The target is a bacterial dTDP-6-deoxy-3,4-keto-hexulose isomerase.

Target sequence: MPQVHELADVQSPHIGNGTRIWQYAVILPGARIGTDCNVCAHTLIENDVEVGDRVTIKSGVFLWDGIRVADDVFIGPNATFANDPMPRSKVYPERFLGVRLERGASIGANATLLPGVTIGEYAMVGAGAVVTKDVPPRAVVVGNPARILRFLDDHDSISQP

Starting binder sequence: SHLTPEERKELQLEERIIQSKQGNLQHVLVFMQQVLAVLQAELAEAEPGSARAKELEQDIADLQAPIAKIHSSQEGLAEALAEVQEALS

The two are predicted to dock like this:
């Protein structure tokens, strides 16, 4: 069973066992969140959002419609995601403009991810980085605009409490 | 207008969400403008006609549609907010 703080506003029935949801989190009816996640205080998760298992979403993070978060992702406080919140055309690109965070990706505090980027598996986005393009798996990116600093090897730990 | 307490609570939540989206879009727009300024400065330093210059020109061009969509979304959110606030008045 998920553990839901009494001051959270959880409207979705699609929340996995062991997930913890803290005060003032708002989770809209269509959101899907897996098992053993930590959804910190003062977050918002919209209807067309899918979150995998063992994901940490720190405070001040808003996951808008179209965002996809795979397993084992860490999202630092106040990370900011852009999407295409109000499409104006009945004919639009085949590509979705939602951000995708692949398994094990780590998003630093106050990072900004522009529309449509994919953060590859186990990639790390440095704190305060502004990501304008896809980040390859295991890449460490920093800066504004974000540039590849280095790549992780298989033994680097990206697990943080 | 007769709002039940639950209807008022739901409208107040909608108002807060719209205002949060407005703040978020403004924040993103500021960072997109900063990226644009950085790319323009890099383009000014690049050799004209080089592969680097062409890449920068393309990156700059690619930001125009997303910025326009954000402005359009800001207009729609302002209209939606006004409707919610009228219903709450």
């Amino acid at each position: 069973m998920p553990q839901v703080h009494e001051l959270a506003d959880v409207q979705s029935p699609h929340i996995g066992n062991g997930t913890r949801i803290w005060q003032y989190a708002v989770i809209l009816p269509g959101a899907r969140i897996g098992t053993d996640c930590n959804v910190c205080a003062h977050t918002l998760i919209e209807n067309d959002v899918e979150v995998g298992d063992r994901v940490t979403i720190k405070s001040g993070v808003f996951l808008w419609d179209g965002i996809r978060v795979a397993d084992d992702v860490f999202i630092g406080p106040n990370a900011t995601f852009a999407n295409d919140p109000m499409p104006r055309s009945k004919v639009y690109p085949e590509r979705f403009l939602g951000v995708r965070l692949e398994r094990g990706a780590s998003i630093g505090a106050n990072a900004t991810l522009l529309p449509g980027v994919t953060i590859g598996e186990y990639a790390m986005v440095g704190a305060g980085a502004v990501v304008t393009k896809d980040v390859p798996p295991r890449a460490v990116v920093v800066g504004n605009p974000a540039r590849i600093l280095r790549f992780l090897d298989d033994h680097d730990s990206i697990s943080q409490p | 207008s007769h709002l039940t307490p639950e209807e008022r609570k739901e409208l107040q939540l909608e108002e807060r969400i719209i205002q949060s989206k407005q703040g978020n879009l403004q924040h993103v727009l500021v960072f997109m403008q900063q990226v644009l300024a950085v790319l323009q400065a890099e383009l000014a330093e690049a050799e004209p006609g080089s592969a680097r210059a062409k890449e920068l020109e393309q990156d700059i061009a690619d930001l125009q549609a997303p910025i326009a969509k954000i402005h359009s979304s800001q207009e729609g959110l302002a209209e939606a907010l006004a409707e919610v606030q009228e219903a709450l008045s």

All structures and binding effects described here are computed predictions, not measurements.

The V35A variant is predicted to bind far more strongly than the starting design, which serves as the baseline. In the binder's first helix, V35 rests against target V130 and T132, whereas alanine meets target P145. Farther along that helix, K21, N24 and L25 all gain contact with target N83, suggesting that the smaller side chain lets the helix settle closer. This variant becomes the baseline.

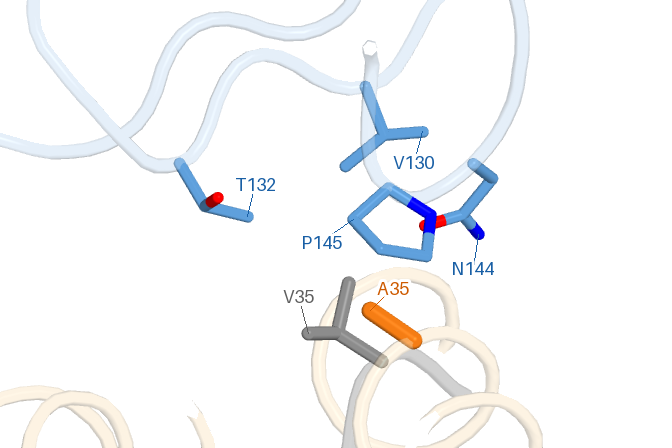
V35A is shown beside target V130, T132, N144 and P145, with the old side chain gray, the new one orange and target residues blue. These views use one predicted model apiece and draw its polar contacts as dashes; a bond that most other predictions lack is treated as absent in the text.

The S20L+N24M form is expected to grip the target more tightly. Leucine offers target F62 more nonpolar surface than serine does. Methionine gives up asparagine's hydrogen bonds to target N83 and the F81 backbone, but stays against W64 and reaches A82. Better hydrophobic contact may outweigh the lost bonds, though neither mutation is tested alone. Both are carried forward.

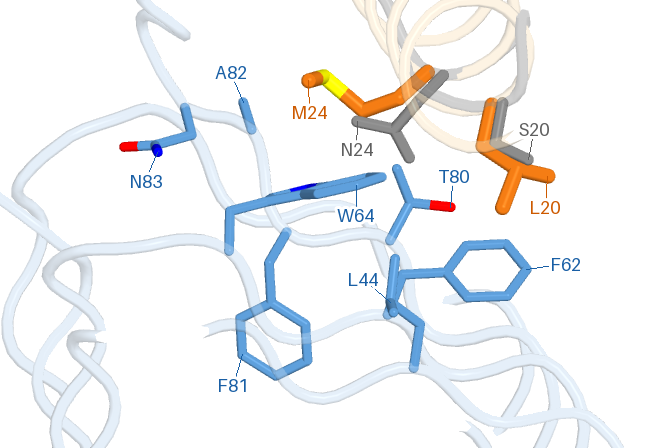
S20L and N24M are shown with target residues including F62, W64, A82 and N83.

According to the prediction, L13R+E14A+K21F makes the binder worse at holding the target. R13 gains a salt bridge to target D9, and position 14 has no lasting contact either way. F21 lies against target W64 and the N83 to P85 loop, but cannot keep lysine's salt bridge to target E46. That loss is a plausible cost, and the baseline stays.

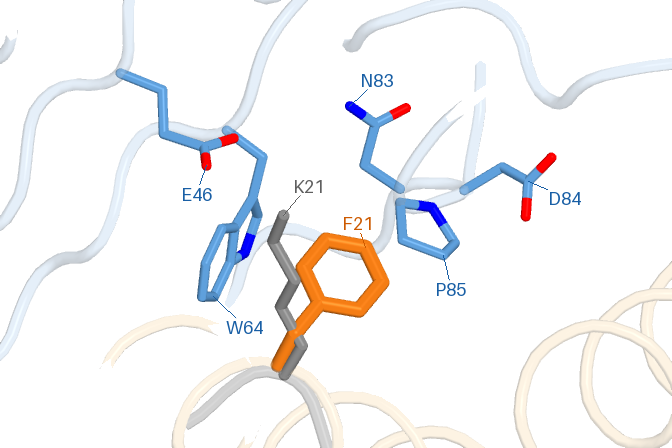
K21F is shown with target E46, W64, N83, D84 and P85.

Modelled binding for I17F+M24L+L63Q is far weaker than for the baseline. F17 adds target V26 to its L44 contact, L24 trades target A82 for F62 and T80, and Q63, in the second helix, remains against target T132. The binder shifts as a whole, and its K69 loses a salt bridge to target D84. The new shapes may fit poorly, but no single mutation can be blamed.

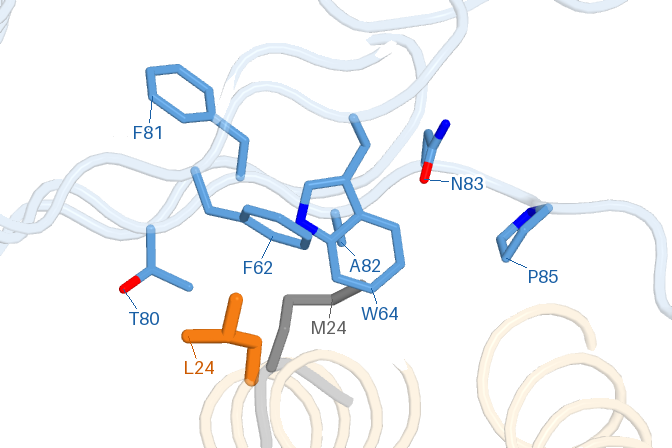
M24L is shown with target residues including F62, W64, T80 and A82.

The K21R form is predicted to grip about as tightly as the baseline. Arginine preserves the salt bridge to target E46 and the contact with W64, and adds a hydrogen bond to N83, while binder L25 loses touch with target P85. Either long, positive side chain seems to serve, and the baseline keeps lysine.

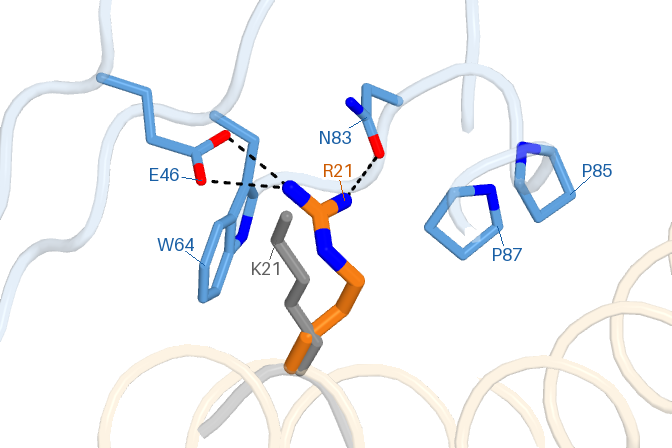
K21R is shown with target E46, W64, N83, P85 and P87.

In the prediction, K21L+M32T+L63R leaves the binder far worse at holding the target. No reliable bound arrangement emerges, so only the old contacts can guide us. Leucine cannot pair with the charge of target E46, threonine offers target L114 less nonpolar surface, and arginine puts a bulky charge where leucine meets target T132. Any of these could contribute.

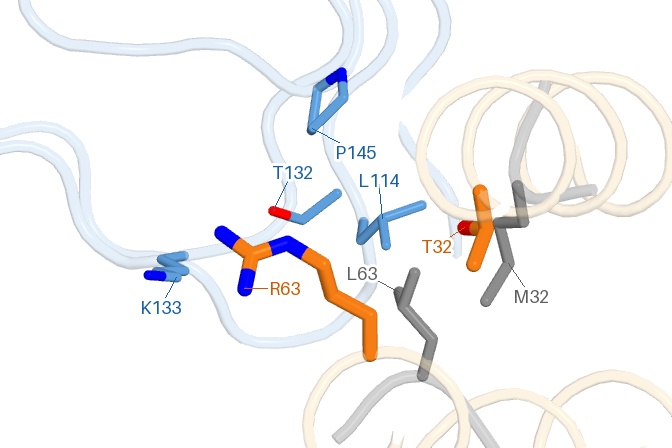
M32T and L63R are overlaid on the baseline's pose beside target L114, T132, K133 and P145.

The M24V+E42K variant is computed to bind far less strongly than the baseline. The short, branched valine touches target F62 and W64 but no longer reaches A82. Reversing the charge at binder position 42 removes its salt bridge to target R147, although binder D59 picks up that partner. Binder H27 also loses its hold on target T112. Both mutations may carry a cost.

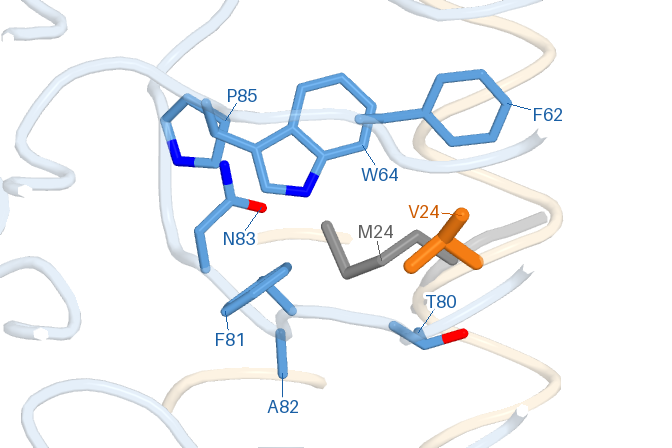
M24V is shown with target residues including F62, W64 and A82.

The I17L+K21E+D59S form has a far looser predicted grip. L17 keeps isoleucine's contact with target L44. E21 still lies against target W64 and P85, but now brings a negative charge close to target E46, while S59 gives up the salt bridge to target K133. Repulsion and lost charge pairing together offer a likely explanation.

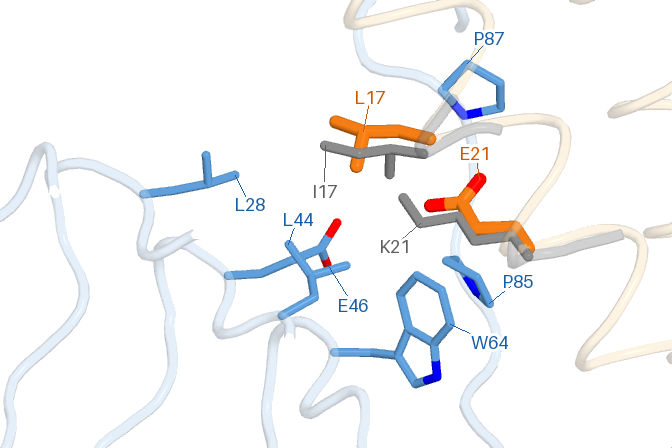
I17L and K21E are shown with target residues including L44, E46 and W64.

According to the prediction, H27Y makes the binder worse at holding the target. Histidine, in the first helix, touches target T80 and T112 and hydrogen bonds to the latter. Tyrosine retains only T80. Its larger ring probably cannot place a polar group where that threonine hydroxyl needs one, and H27 stays.

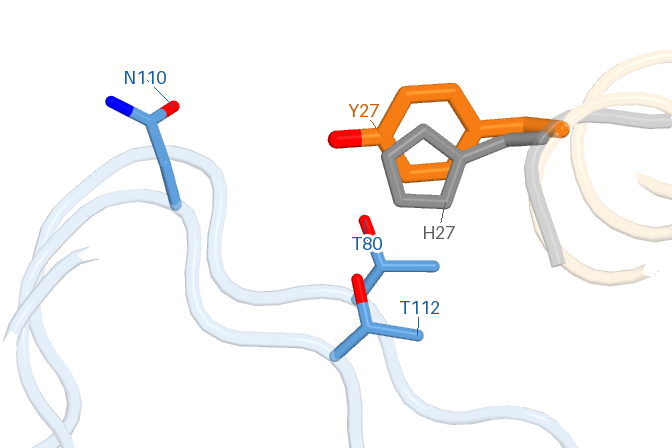
H27Y is shown with target T80, N110 and T112.

For L13F+I17F+A35V, computed binding falls far below the baseline's, and the binder cannot be placed with confidence. In the baseline, L13 only grazes the target around V26, I17 meets target L44, and A35 sits against target P145. Restoring valine undoes a mutation that is strongly favored on its own, so it is a natural suspect, although the phenylalanines may also crowd the interface.

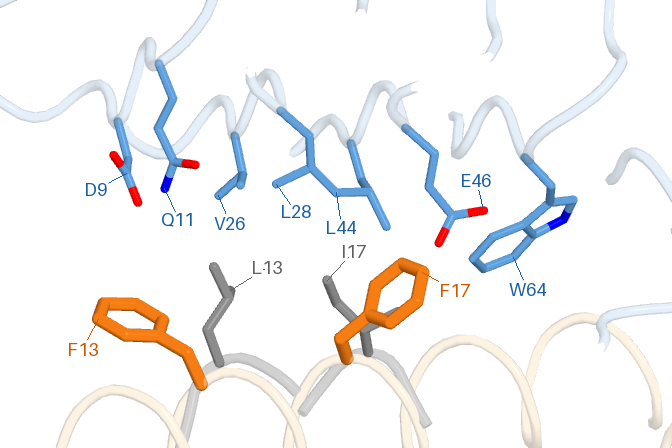
L13F and I17F are overlaid on the baseline's pose near target residues including V26, L28 and L44.

The E14F+K21R form is expected to grip less tightly. R21 again pairs with target E46 and hydrogen bonds to N83. Because K21R alone changes little, suspicion falls on E14F. Yet neither glutamate nor phenylalanine at that position makes a persistent target contact here, so the contacts leave the decline unexplained.

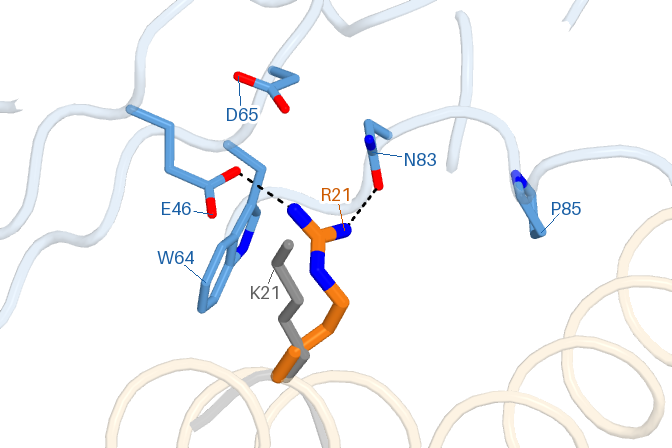
K21R is shown with target E46, W64, D65, N83 and P85.

L20R is predicted to weaken the binder's hold. Both side chains lie against target F62, so the difference probably lies in the quality of that contact. Leucine presents a compact hydrophobic surface to the ring, whereas arginine is flexible and brings a charge that finds no partner. L20 stays.

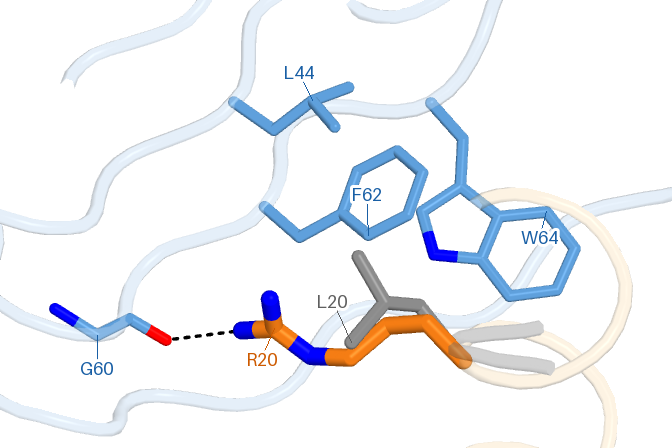
L20R is shown with target L44, G60, F62 and W64.

The F31K+M32V+P66Y variant is predicted to bind more strongly than the baseline. K31 keeps the contact with target V130, presumably through its hydrocarbon stem, and the backbone hydrogen bond to target N144 persists. V32 still meets target L114. In the second helix, tyrosine reaches target L114 and P115, where proline makes no stable contact, and binder E55 gains a salt bridge to target K133. The added aromatic contact is an appealing explanation, but it is not isolated. All three mutations join the baseline.

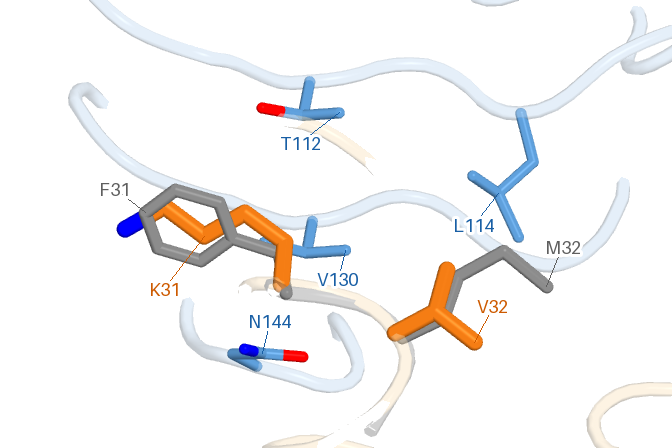
F31K and M32V are shown with target T112, L114, V130 and N144.

The K21L+K31H+K69T form is modelled as gripping far less tightly. H31 preserves the contacts with target V130 and N144. L21 stays against target W64 but loses the E46 salt bridge, T69 loses the one to target D84, and binder I17 parts from target L44. The missing charge pairs seem the likeliest cause.

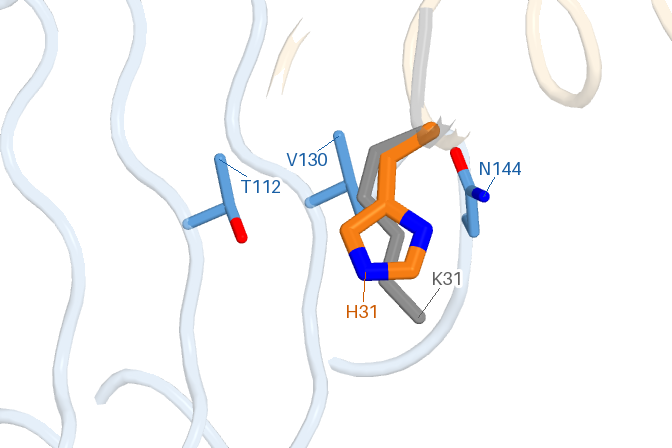
K31H is shown with target T112, V130 and N144.

According to the prediction, E10Q+K21R+Y66F leaves the binder about as good at holding the target. Position 10 has no regular target contact before or after, and R21 maintains the bridge to target E46. F66 keeps target L114 and P115 and adds P85, suggesting that the ring matters more than tyrosine's hydroxyl. The baseline is unchanged.

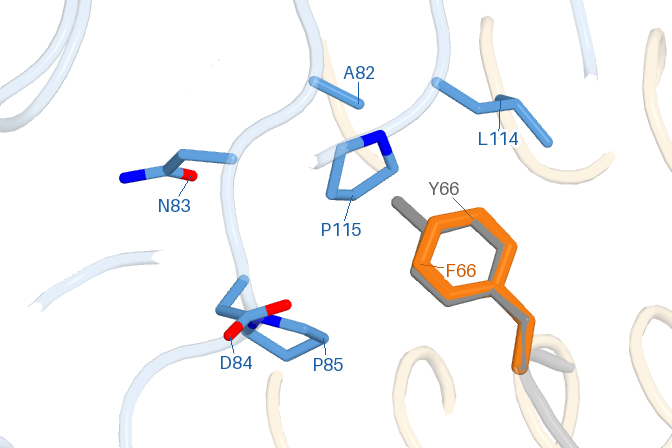
Y66F is shown with target residues including P85, L114 and P115.

The best design overall is therefore S20L+N24M+F31K+M32V+V35A+P66Y. It has a confidently modelled interface and is predicted to bind far more strongly than the starting design.

Final binder sequence: SHLTPEERKELQLEERIIQLKQGMLQHVLVKVQQALAVLQAELAEAEPGSARAKELEQDIADLQAYIAKIHSSQEGLAEALAEVQEALS

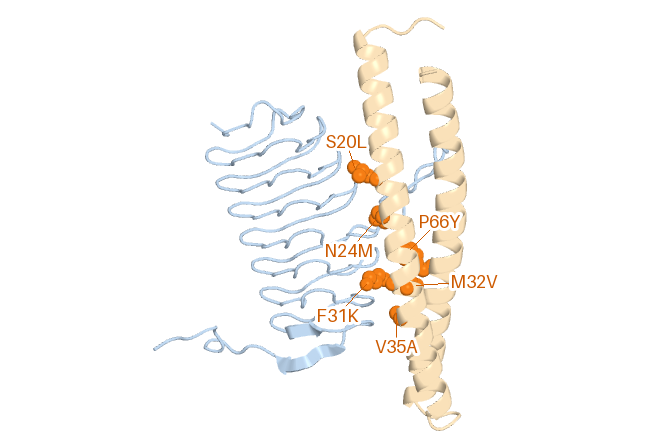
The final complex is shown with the target pale blue, the binder pale orange and side chains that differ from the start as orange spheres.

Against this target, the predictions favor a first helix that lays well-sized nonpolar side chains across the target's loops. The clearest preference is for alanine over valine at binder position 35, beside target P145. Leucine at 20 suits target F62, and histidine at 27 supplies a hydrogen bond to target T112. With support only from combined mutations, the predictions also favor I17 against target L44, M24 against target W64 and A82, and an aromatic ring at 66 over target L114 and P115. Binder K31 and V32 are compatible with target V130 and L114, respectively.

Around these contacts, the favored designs match the target's charges: lysine or arginine at binder position 21 for target E46, lysine at 69 for target D84, and acidic residues at 42 and 59 for target R147 and K133. Every variant that removes one of these charges has weaker predicted binding, though each carries other mutations too. The predictions thus argue against neutralizing or reversing those charges, enlarging position 35, or placing arginine at 20 or tyrosine at 27, and more tentatively against phenylalanine at 14 or 17 and branched side chains at 24.